# Substitutions at the interface of a minibinder and a plasmid stabilization system protein

The starting design was a 78-residue minibinder that laid its second and fourth helices against the target, a plasmid stabilization system protein.

Target sequence: MQKGMLFLIPYGVMAVNDFKERYTKDFLKDLKKIKSDFSLQERLKSKIQEILKNPYHYKSLRNVLKNRRRTHISSFVLIFEVIDSEGVVAFHVFKHHDEVY

Starting design: VSRLLSLLMKFTTNLSWSDIIDIFEDLLEYAESGLLNKREVREIRRYYKKTANPENAHLFEQMIDIVEEELDEEEENQ

Backbone model:
């Protein structure tokens, strides 16, 4: 058994490693709208990597969407869902906050 | 045809995350517009499997699956 490596523990489907990303069709359509904003895309990429390392750090949405969490990049809202059974974070929304609420 | 060849040529470079996202945003638009068919998707997938950087394999497979799903939805709406 090696320290700092994955502990292969029978705790269900999730390993100690980072979650894997899953993009949705709606998410890709949102990203198309910011295609020319290279700075925003770079910050989004970085934020996605942060989220994959610790998705539970972020605030849950309320009511029927409580499995979804959110954060912000500038005036944009990033909404994602943690699917523990698959070890996956599904990214659903990246829109200006005026379009979300 | 020329459009497909241009897209396939992009898969032979060292692509960034943003590059890959841009390619598949375009492919998804083509699928929605009826400008891409399942045969072309199969050729893109075959070409990618032969040439893709292993670091990007997960992302490419996921993205091409999304495009194929869109094509399936377009057929159902006919």
């Amino acid at each position: 058994m090696q320290k700092g490596m994955l502990f292969l523990i029978p705790y269900g489907v999730m390993a100690v490693n980072d979650f894997k990303e899953r993009y949705t069709k709606d998410f890709l359509k949102d990203l198309k709208k910011i295609k020319s904003d290279f700075s925003l895309q770079e910050r989004l990429k970085s934020k996605i990597q942060e989220i994959l390392k610790n998705p539970y750090h972020y605030k849950s949405l309320r009511n029927v969407l409580k499995n979804r969490r959110r954060t912000h990049i500038s005036s944009f809202v990033l909404i994602f869902e943690v699917i523990d059974s698959e070890g996956v974070v599904a990214f659903h929304v990246f829109k200006h906050h005026d379009e979300v609420y | 045809v020329s459009r497909l060849l241009s897209l396939l040529m992009k898969f032979t470079t060292n692509l960034s995350w943003s590059d890959i996202i841009d390619i598949f945003e375009d492919l998804l638009e083509y699928a929605e517009s009826g400008l891409l068919n399942k045969r072309e998707v199969r050729e893109i997938r075959r070409y990618y499997k032969k040439t893709a950087n292993p670091e990007n394999a997960h992302l490419f497979e996921q993205m091409i699956d999304i495009v194929e799903e869109e094509l399936d939805e377009e057929e159902e709406n006919q």

Nothing was measured in a laboratory: all structures and outcomes were computed predictions.

On binder helix 2, Trp17 sat among target Tyr23, Leu31, Leu44, Lys45 and Ile48, while Glu29 and Glu32 formed salt bridges with target Lys32 and Lys29, respectively. Helix 4 ran beside the target strand from Lys20 to Tyr23, and its Glu70 and Glu73 paired with target Lys25. This design was the first baseline, and a mutant replaced the baseline only if it was predicted to bind better.

## The target strand and neighboring pocket

The first mutant changed binder glutamine 62 to aspartate. The glutamine had hydrogen-bonded to the backbone of target Glu21 and Tyr23 and touched Arg22. The mutant was predicted to bind far less strongly than the baseline. It could not be placed reliably, perhaps because aspartate cannot donate side-chain hydrogen bonds and brought a negative charge near the strand's carbonyl oxygens.

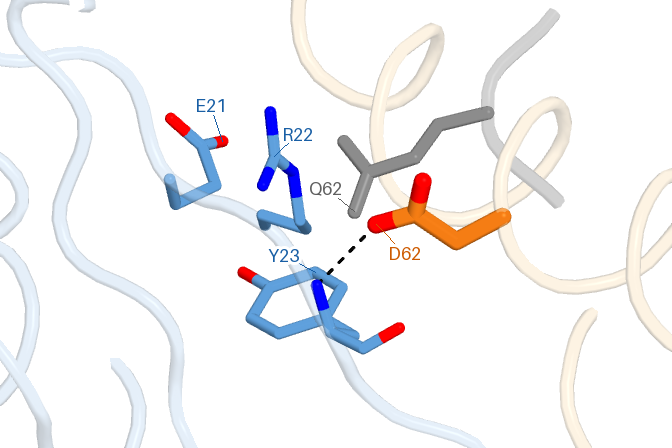
Glutamine 62 to aspartate beside target Glu21, Arg22 and Tyr23, with the old side chain gray, the new one orange and target residues blue. Throughout, dashed lines are the polar contacts of just the one model drawn; the text counts only contacts that most of the models share.

Binder tryptophan 17 to phenylalanine altered the residue that occupied the largely hydrophobic pocket and hydrogen-bonded to target Tyr23. The computed call was worse. No dependable arrangement emerged, although the smaller ring and its lack of a hydrogen-bond donor were plausible causes.

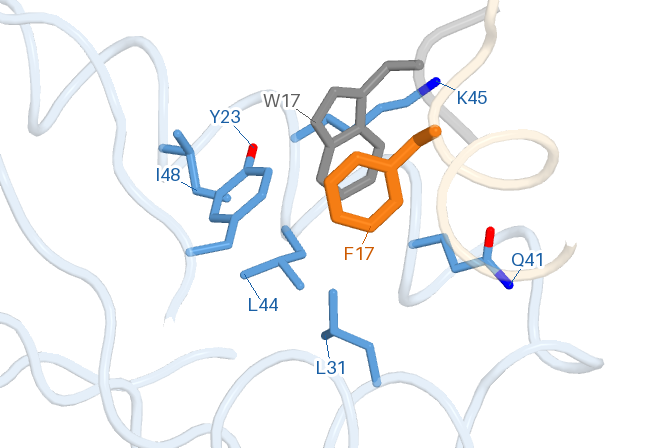
Tryptophan 17 to phenylalanine, with target Tyr23, Leu31, Gln41, Leu44, Lys45 and Ile48.

Binder glutamine 62 to serine revisited the contact with target Glu21, Arg22 and Tyr23. Predicted binding stayed about level. Serine touched target Tyr23 and kept the hydrogen bond to its backbone, which suggested that aspartate had suffered from its charge or bonding pattern more than its shortness.

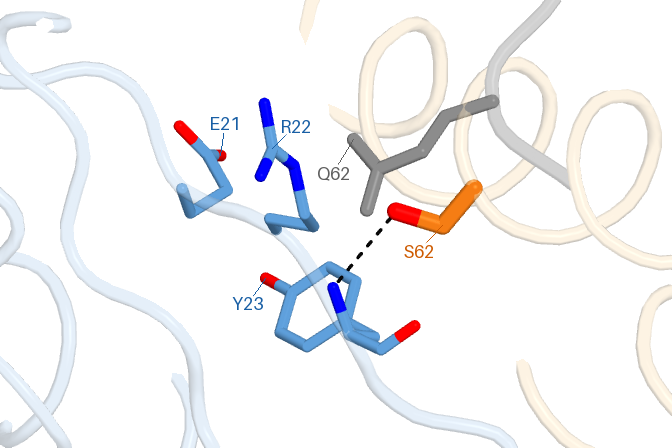
Glutamine 62 to serine, with target Glu21, Arg22 and Tyr23.

## The surface around target Lys32 and Lys35

Binder aspartate 22 to isoleucine replaced a side chain resting against target Lys35. This mutant was expected to bind about as strongly as the baseline. Isoleucine only grazed target Lys35 and Gln41, implying that the original contact contributed little.

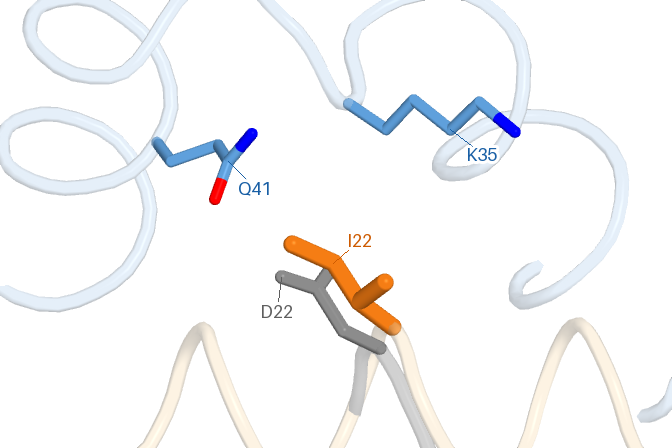
Aspartate 22 to isoleucine, with target Lys35 and Gln41.

Binder glutamate 25 to tryptophan enlarged a residue that touched target Leu31 and Lys32 and hydrogen-bonded to the Lys32 backbone. The prediction showed no clear difference. Tryptophan bonded to the backbone of target Leu28 and touched Leu31, Lys32 and Lys35, but binder Ile21 and Asp22 lost contacts, possibly cancelling those gains.

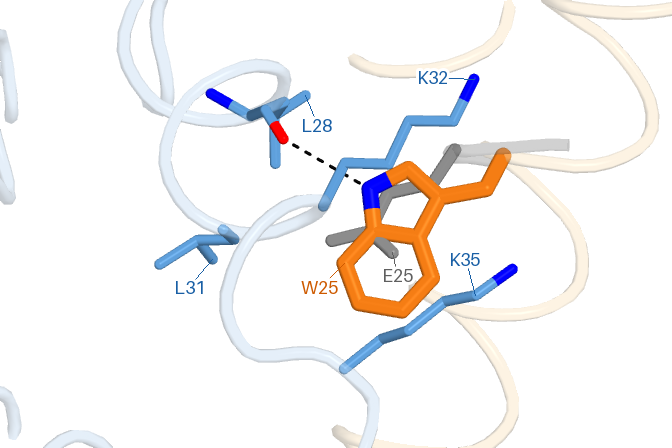
Glutamate 25 to tryptophan, with target Leu28, Leu31, Lys32 and Lys35.

Binder glutamate 25 to lysine reversed the charge next to target Leu31 and Lys32. Modelled binding dropped. The complex was too uncertain for its contacts to be read, but repulsion from the nearby target lysines was a likely reason.

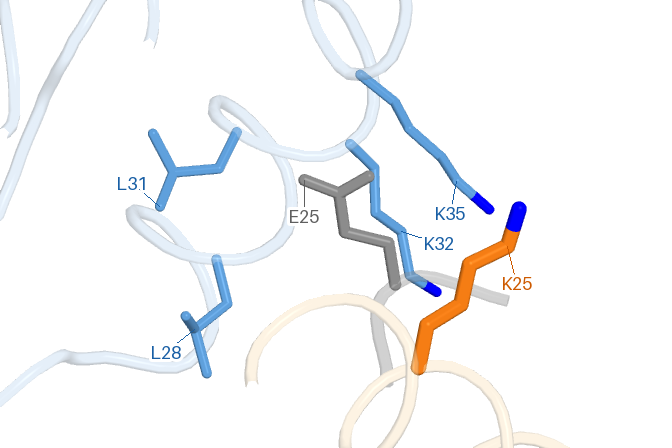
Glutamate 25 to lysine, with target Leu28, Leu31, Lys32 and Lys35.

Binder glutamate 25 to serine shortened the same neighbor of target Leu31 and Lys32. The mutant was predicted to bind more strongly and became the baseline. Serine touched target Leu28 and Lys32 without the former backbone hydrogen bond. These contacts did not explain the gain, though a small neutral residue may have let the helices settle together more easily.

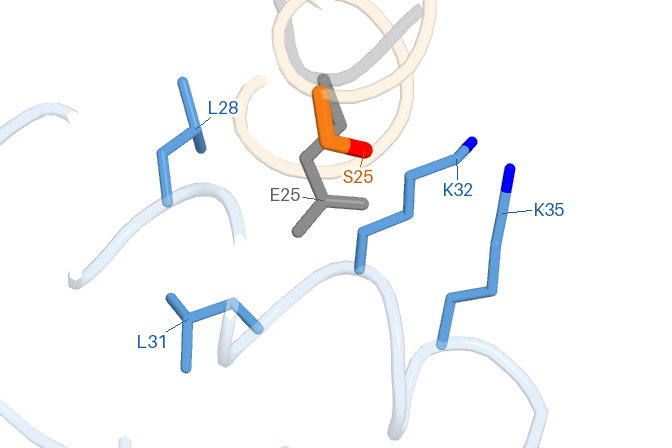
Glutamate 25 to serine, with target Leu28, Leu31, Lys32 and Lys35.

## The hydrophobic center

With Ser25 in place, binder tryptophan 17 to phenylalanine was repeated. Here the tryptophan hydrogen-bonded to target Tyr23 and also touched Leu31, Leu44 and Lys45. The computed call was far worse. Again no reliable placement emerged, consistent with the indole ring anchoring the binder.

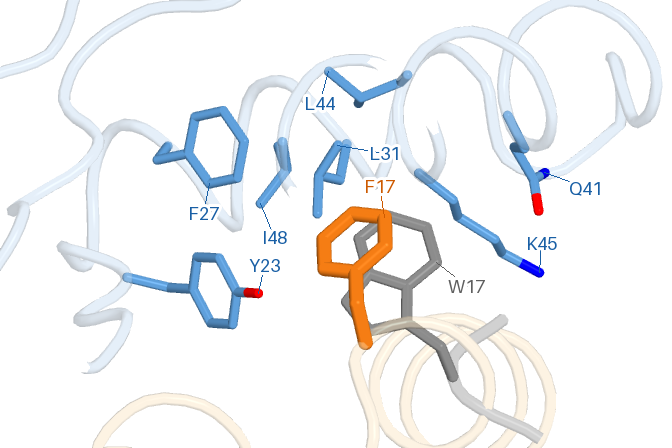
Tryptophan 17 to phenylalanine, with target Tyr23, Phe27, Leu31, Gln41, Leu44, Lys45 and Ile48.

Binder leucine 28 to asparagine put a polar group where leucine had lain against target Lys25, Leu28 and Lys29. Predicted binding fell sharply, and the binder's position became uncertain. The target's leucine and the carbon stems of its lysines probably formed a greasy patch unsuited to an amide.

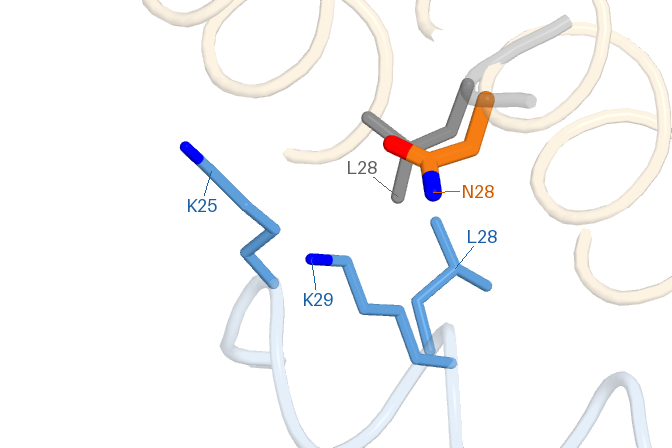
Leucine 28 to asparagine, with the mutant laid onto the earlier design's pose beside target Lys25, Leu28 and Lys29.

Binder leucine 59 to phenylalanine enlarged a side chain touching target Tyr23. The mutant was predicted to bind less strongly than the baseline. The ring kept that contact and reached target Leu31, but binder Trp17 lost its hydrogen bond to target Tyr23, and binder Asp26 lost a salt bridge to target Lys35. The added bulk may have disturbed more than it contributed.

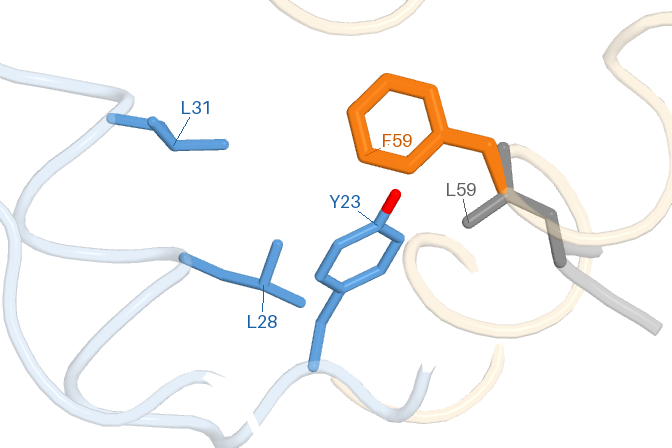
Leucine 59 to phenylalanine, with target Tyr23, Leu28 and Leu31.

Binder methionine 63 to leucine changed a residue lying against target Tyr23 and Leu28. The computed call was better, and Leu63 joined Ser25 in the baseline. Leucine kept both partners. Elsewhere, binder Asp22 gained a hydrogen bond to target Gln41 and binder Ile66 reached target Thr24, while binder Ile21 and Gln62 lost some packing. The less flexible leucine may have fitted the same site at a lower cost in mobility.

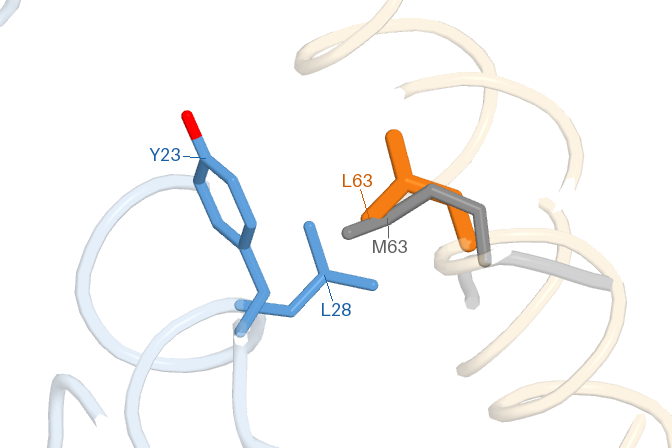
Methionine 63 to leucine, with target Tyr23 and Leu28.

Binder tryptophan 17 to phenylalanine was then made in this baseline, where the indole bonded to target Tyr23 and also touched Leu31, Gln41, Leu44 and Lys45. Modelled binding dropped steeply. Phenylalanine stayed in the pocket and reached target Ile48, but both it and binder Leu63 lost touch with target Tyr23. Occupying the pocket apparently did not make up for leaving that tyrosine.

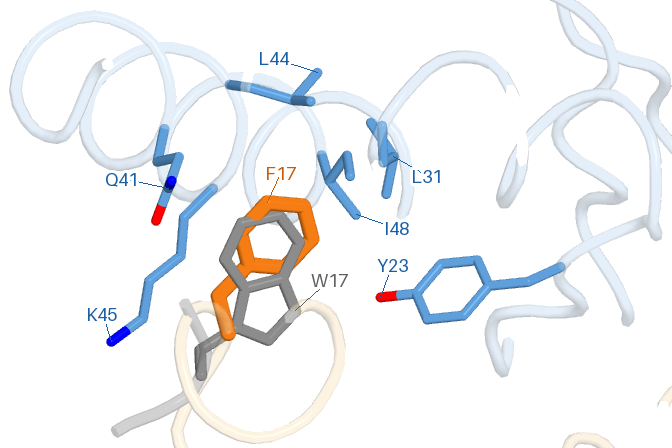
Tryptophan 17 to phenylalanine, with target Tyr23, Leu31, Gln41, Leu44, Lys45 and Ile48.

Binder isoleucine 66 to alanine shortened a side chain spanning target Tyr23, Thr24 and Lys25. The mutant was expected to bind far less strongly than the baseline. Alanine merely brushed target Lys25, and binder Asp22 lost its contacts with target Lys35 and Gln41. Reduced hydrophobic coverage was the likely cause.

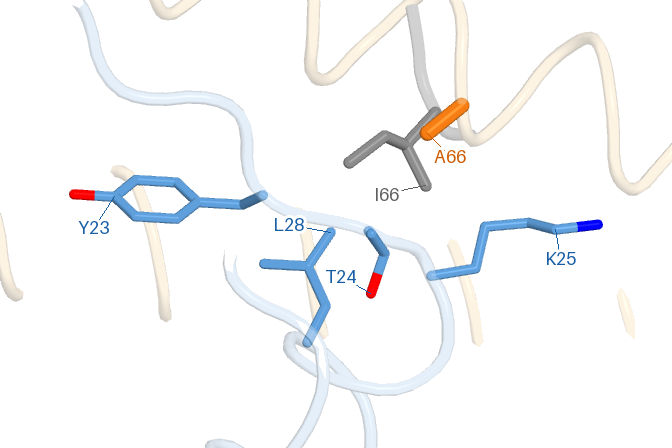
Isoleucine 66 to alanine, with target Tyr23, Thr24, Lys25 and Leu28.

## The binder's C-terminus and the polar rim

Binder asparagine 77 to arginine changed a residue with no stable target contact. The prediction showed essentially no difference. Arginine found no lasting partner either, as expected for a position outside the interface.

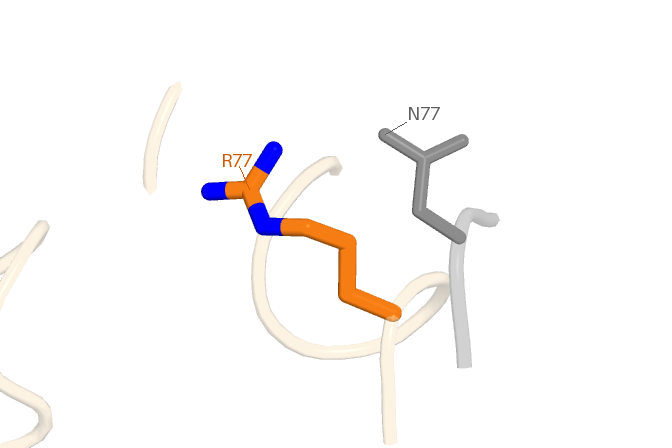
Asparagine 77 to arginine, with no target residue close enough to be drawn.

Binder aspartate 22 to glutamate lengthened a side chain that touched target Lys35 and hydrogen-bonded to Gln41. Predicted binding stayed about level. Glutamate held no steady contact, and binder Asp26 lost its salt bridge to target Lys35, but new packing by binder Ile21, His58 and Gln62 may have compensated.

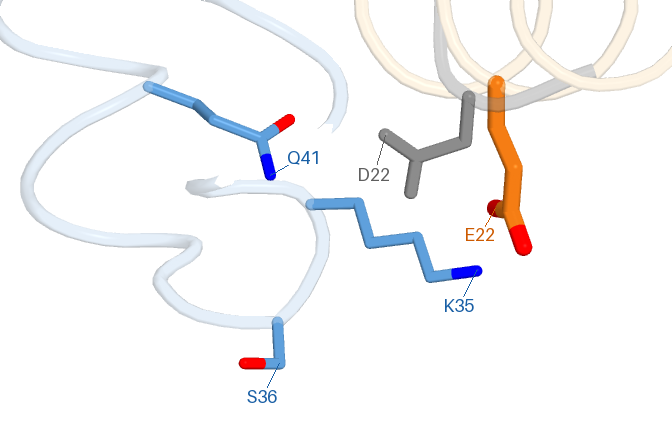
Aspartate 22 to glutamate, with target Lys35, Ser36 and Gln41.

Binder aspartate 22 to glutamine placed a neutral amide at the same contact with target Lys35 and Gln41. The mutant was predicted to bind more strongly, and Gln22 was carried forward with Ser25 and Leu63. Glutamine kept both interactions and added a hydrogen bond to the backbone of target Leu31. Because the similarly sized glutamate and the nonpolar isoleucine had brought no gain, the amide's ability to donate a hydrogen bond was the likely advantage.

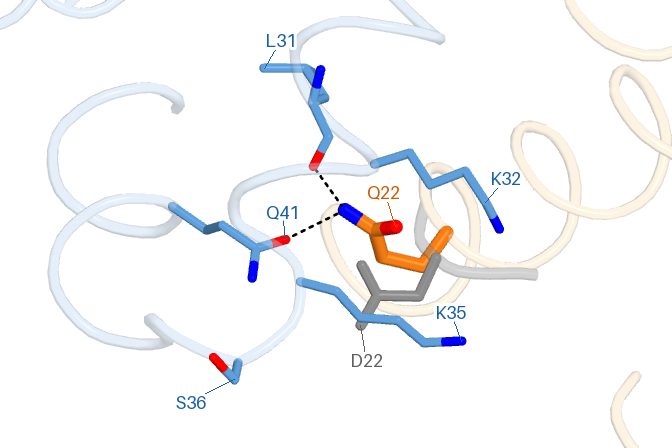
Aspartate 22 to glutamine, with target Leu31, Lys32, Lys35, Ser36 and Gln41.

## Nonpolar contacts around target Tyr23 and Leu28

Binder leucine 28 to phenylalanine introduced a ring where leucine touched target Lys25, Leu28 and Lys29. The computed call was far worse. The ring met both lysines but not target Leu28, and binder Gln22 lost its hydrogen bond to target Gln41. Together with the asparagine mutant, this suggested that the site depended on shape as well as hydrophobicity.

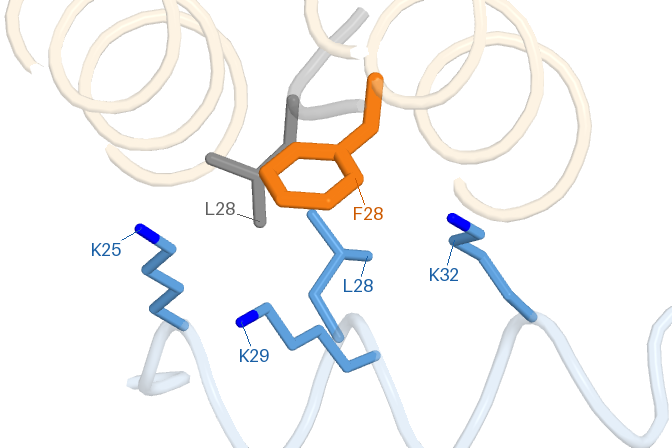
Leucine 28 to phenylalanine, with target Lys25, Leu28, Lys29 and Lys32.

Binder tryptophan 17 to phenylalanine was also made in the Gln22 baseline, where tryptophan bonded to target Tyr23 and also contacted Leu31, Leu44, Lys45 and Ile48. The mutant was predicted to bind far less strongly. Phenylalanine touched target Gln41, Leu44, Lys45 and Ile48 but missed Tyr23 and Leu31, and binder Gln22 lost its bond to the target backbone. The smaller ring seemed unable to span the pocket.

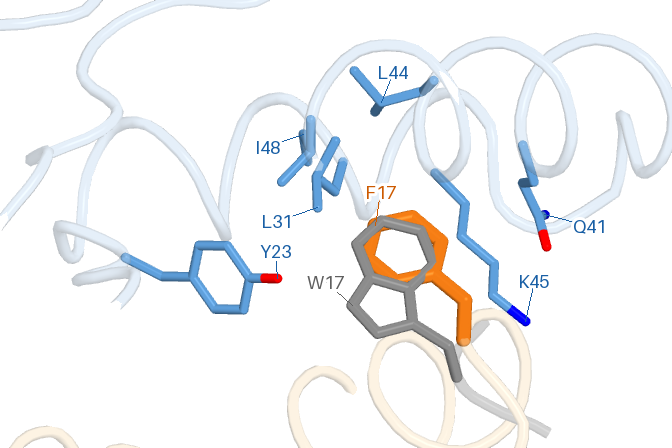
Tryptophan 17 to phenylalanine, with target Tyr23, Leu31, Gln41, Leu44, Lys45 and Ile48.

Binder isoleucine 66 to valine removed a methyl group from a side chain touching target Tyr23, Lys25 and Leu28. Modelled binding stayed about level. Valine retained only the contact with target Lys25, but sat against it more fully than alanine had, so a branched nonpolar side chain appeared sufficient.

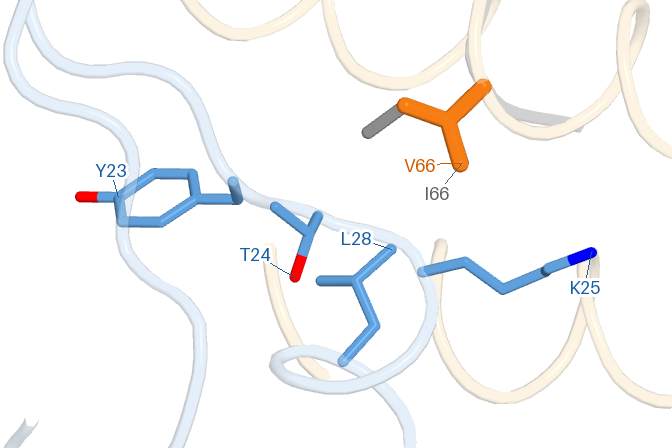
Isoleucine 66 to valine, with target Tyr23, Thr24, Lys25 and Leu28.

## The interface as a whole

The best design combined glutamate 25 to serine, methionine 63 to leucine and aspartate 22 to glutamine. It was predicted to bind far better than the starting design, and its interface was modelled with confidence.

Final design: VSRLLSLLMKFTTNLSWSDIIQIFSDLLEYAESGLLNKREVREIRRYYKKTANPENAHLFEQLIDIVEEELDEEEENQ

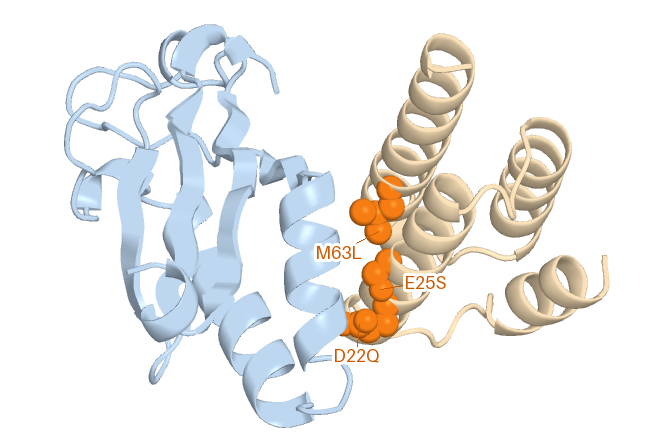
The final complex, with the target pale blue, the binder pale orange and the side chains that differ from the start as orange spheres.

The predictions favored a closely fitted hydrophobic center around target Tyr23, Leu28 and Leu31. On the binder, this meant tryptophan at 17, which outperformed phenylalanine in every baseline, leucine at 28, 59 and 63, and isoleucine or valine at 66. Around that center they favored neutral polar residues: glutamine at 22, serine at 25, and glutamine or serine at 62 to bond with the target strand. Binder Asp26, Glu29, Glu32, Glu70 and Glu73 formed salt bridges with target lysines in the final model, although no substitution tested their contribution.

The predictions argued against a positive charge at binder position 25, aspartate at 62, asparagine at 28, a smaller ring at 17, truncation to alanine at 66, and phenylalanine in place of leucine at 28 or 59.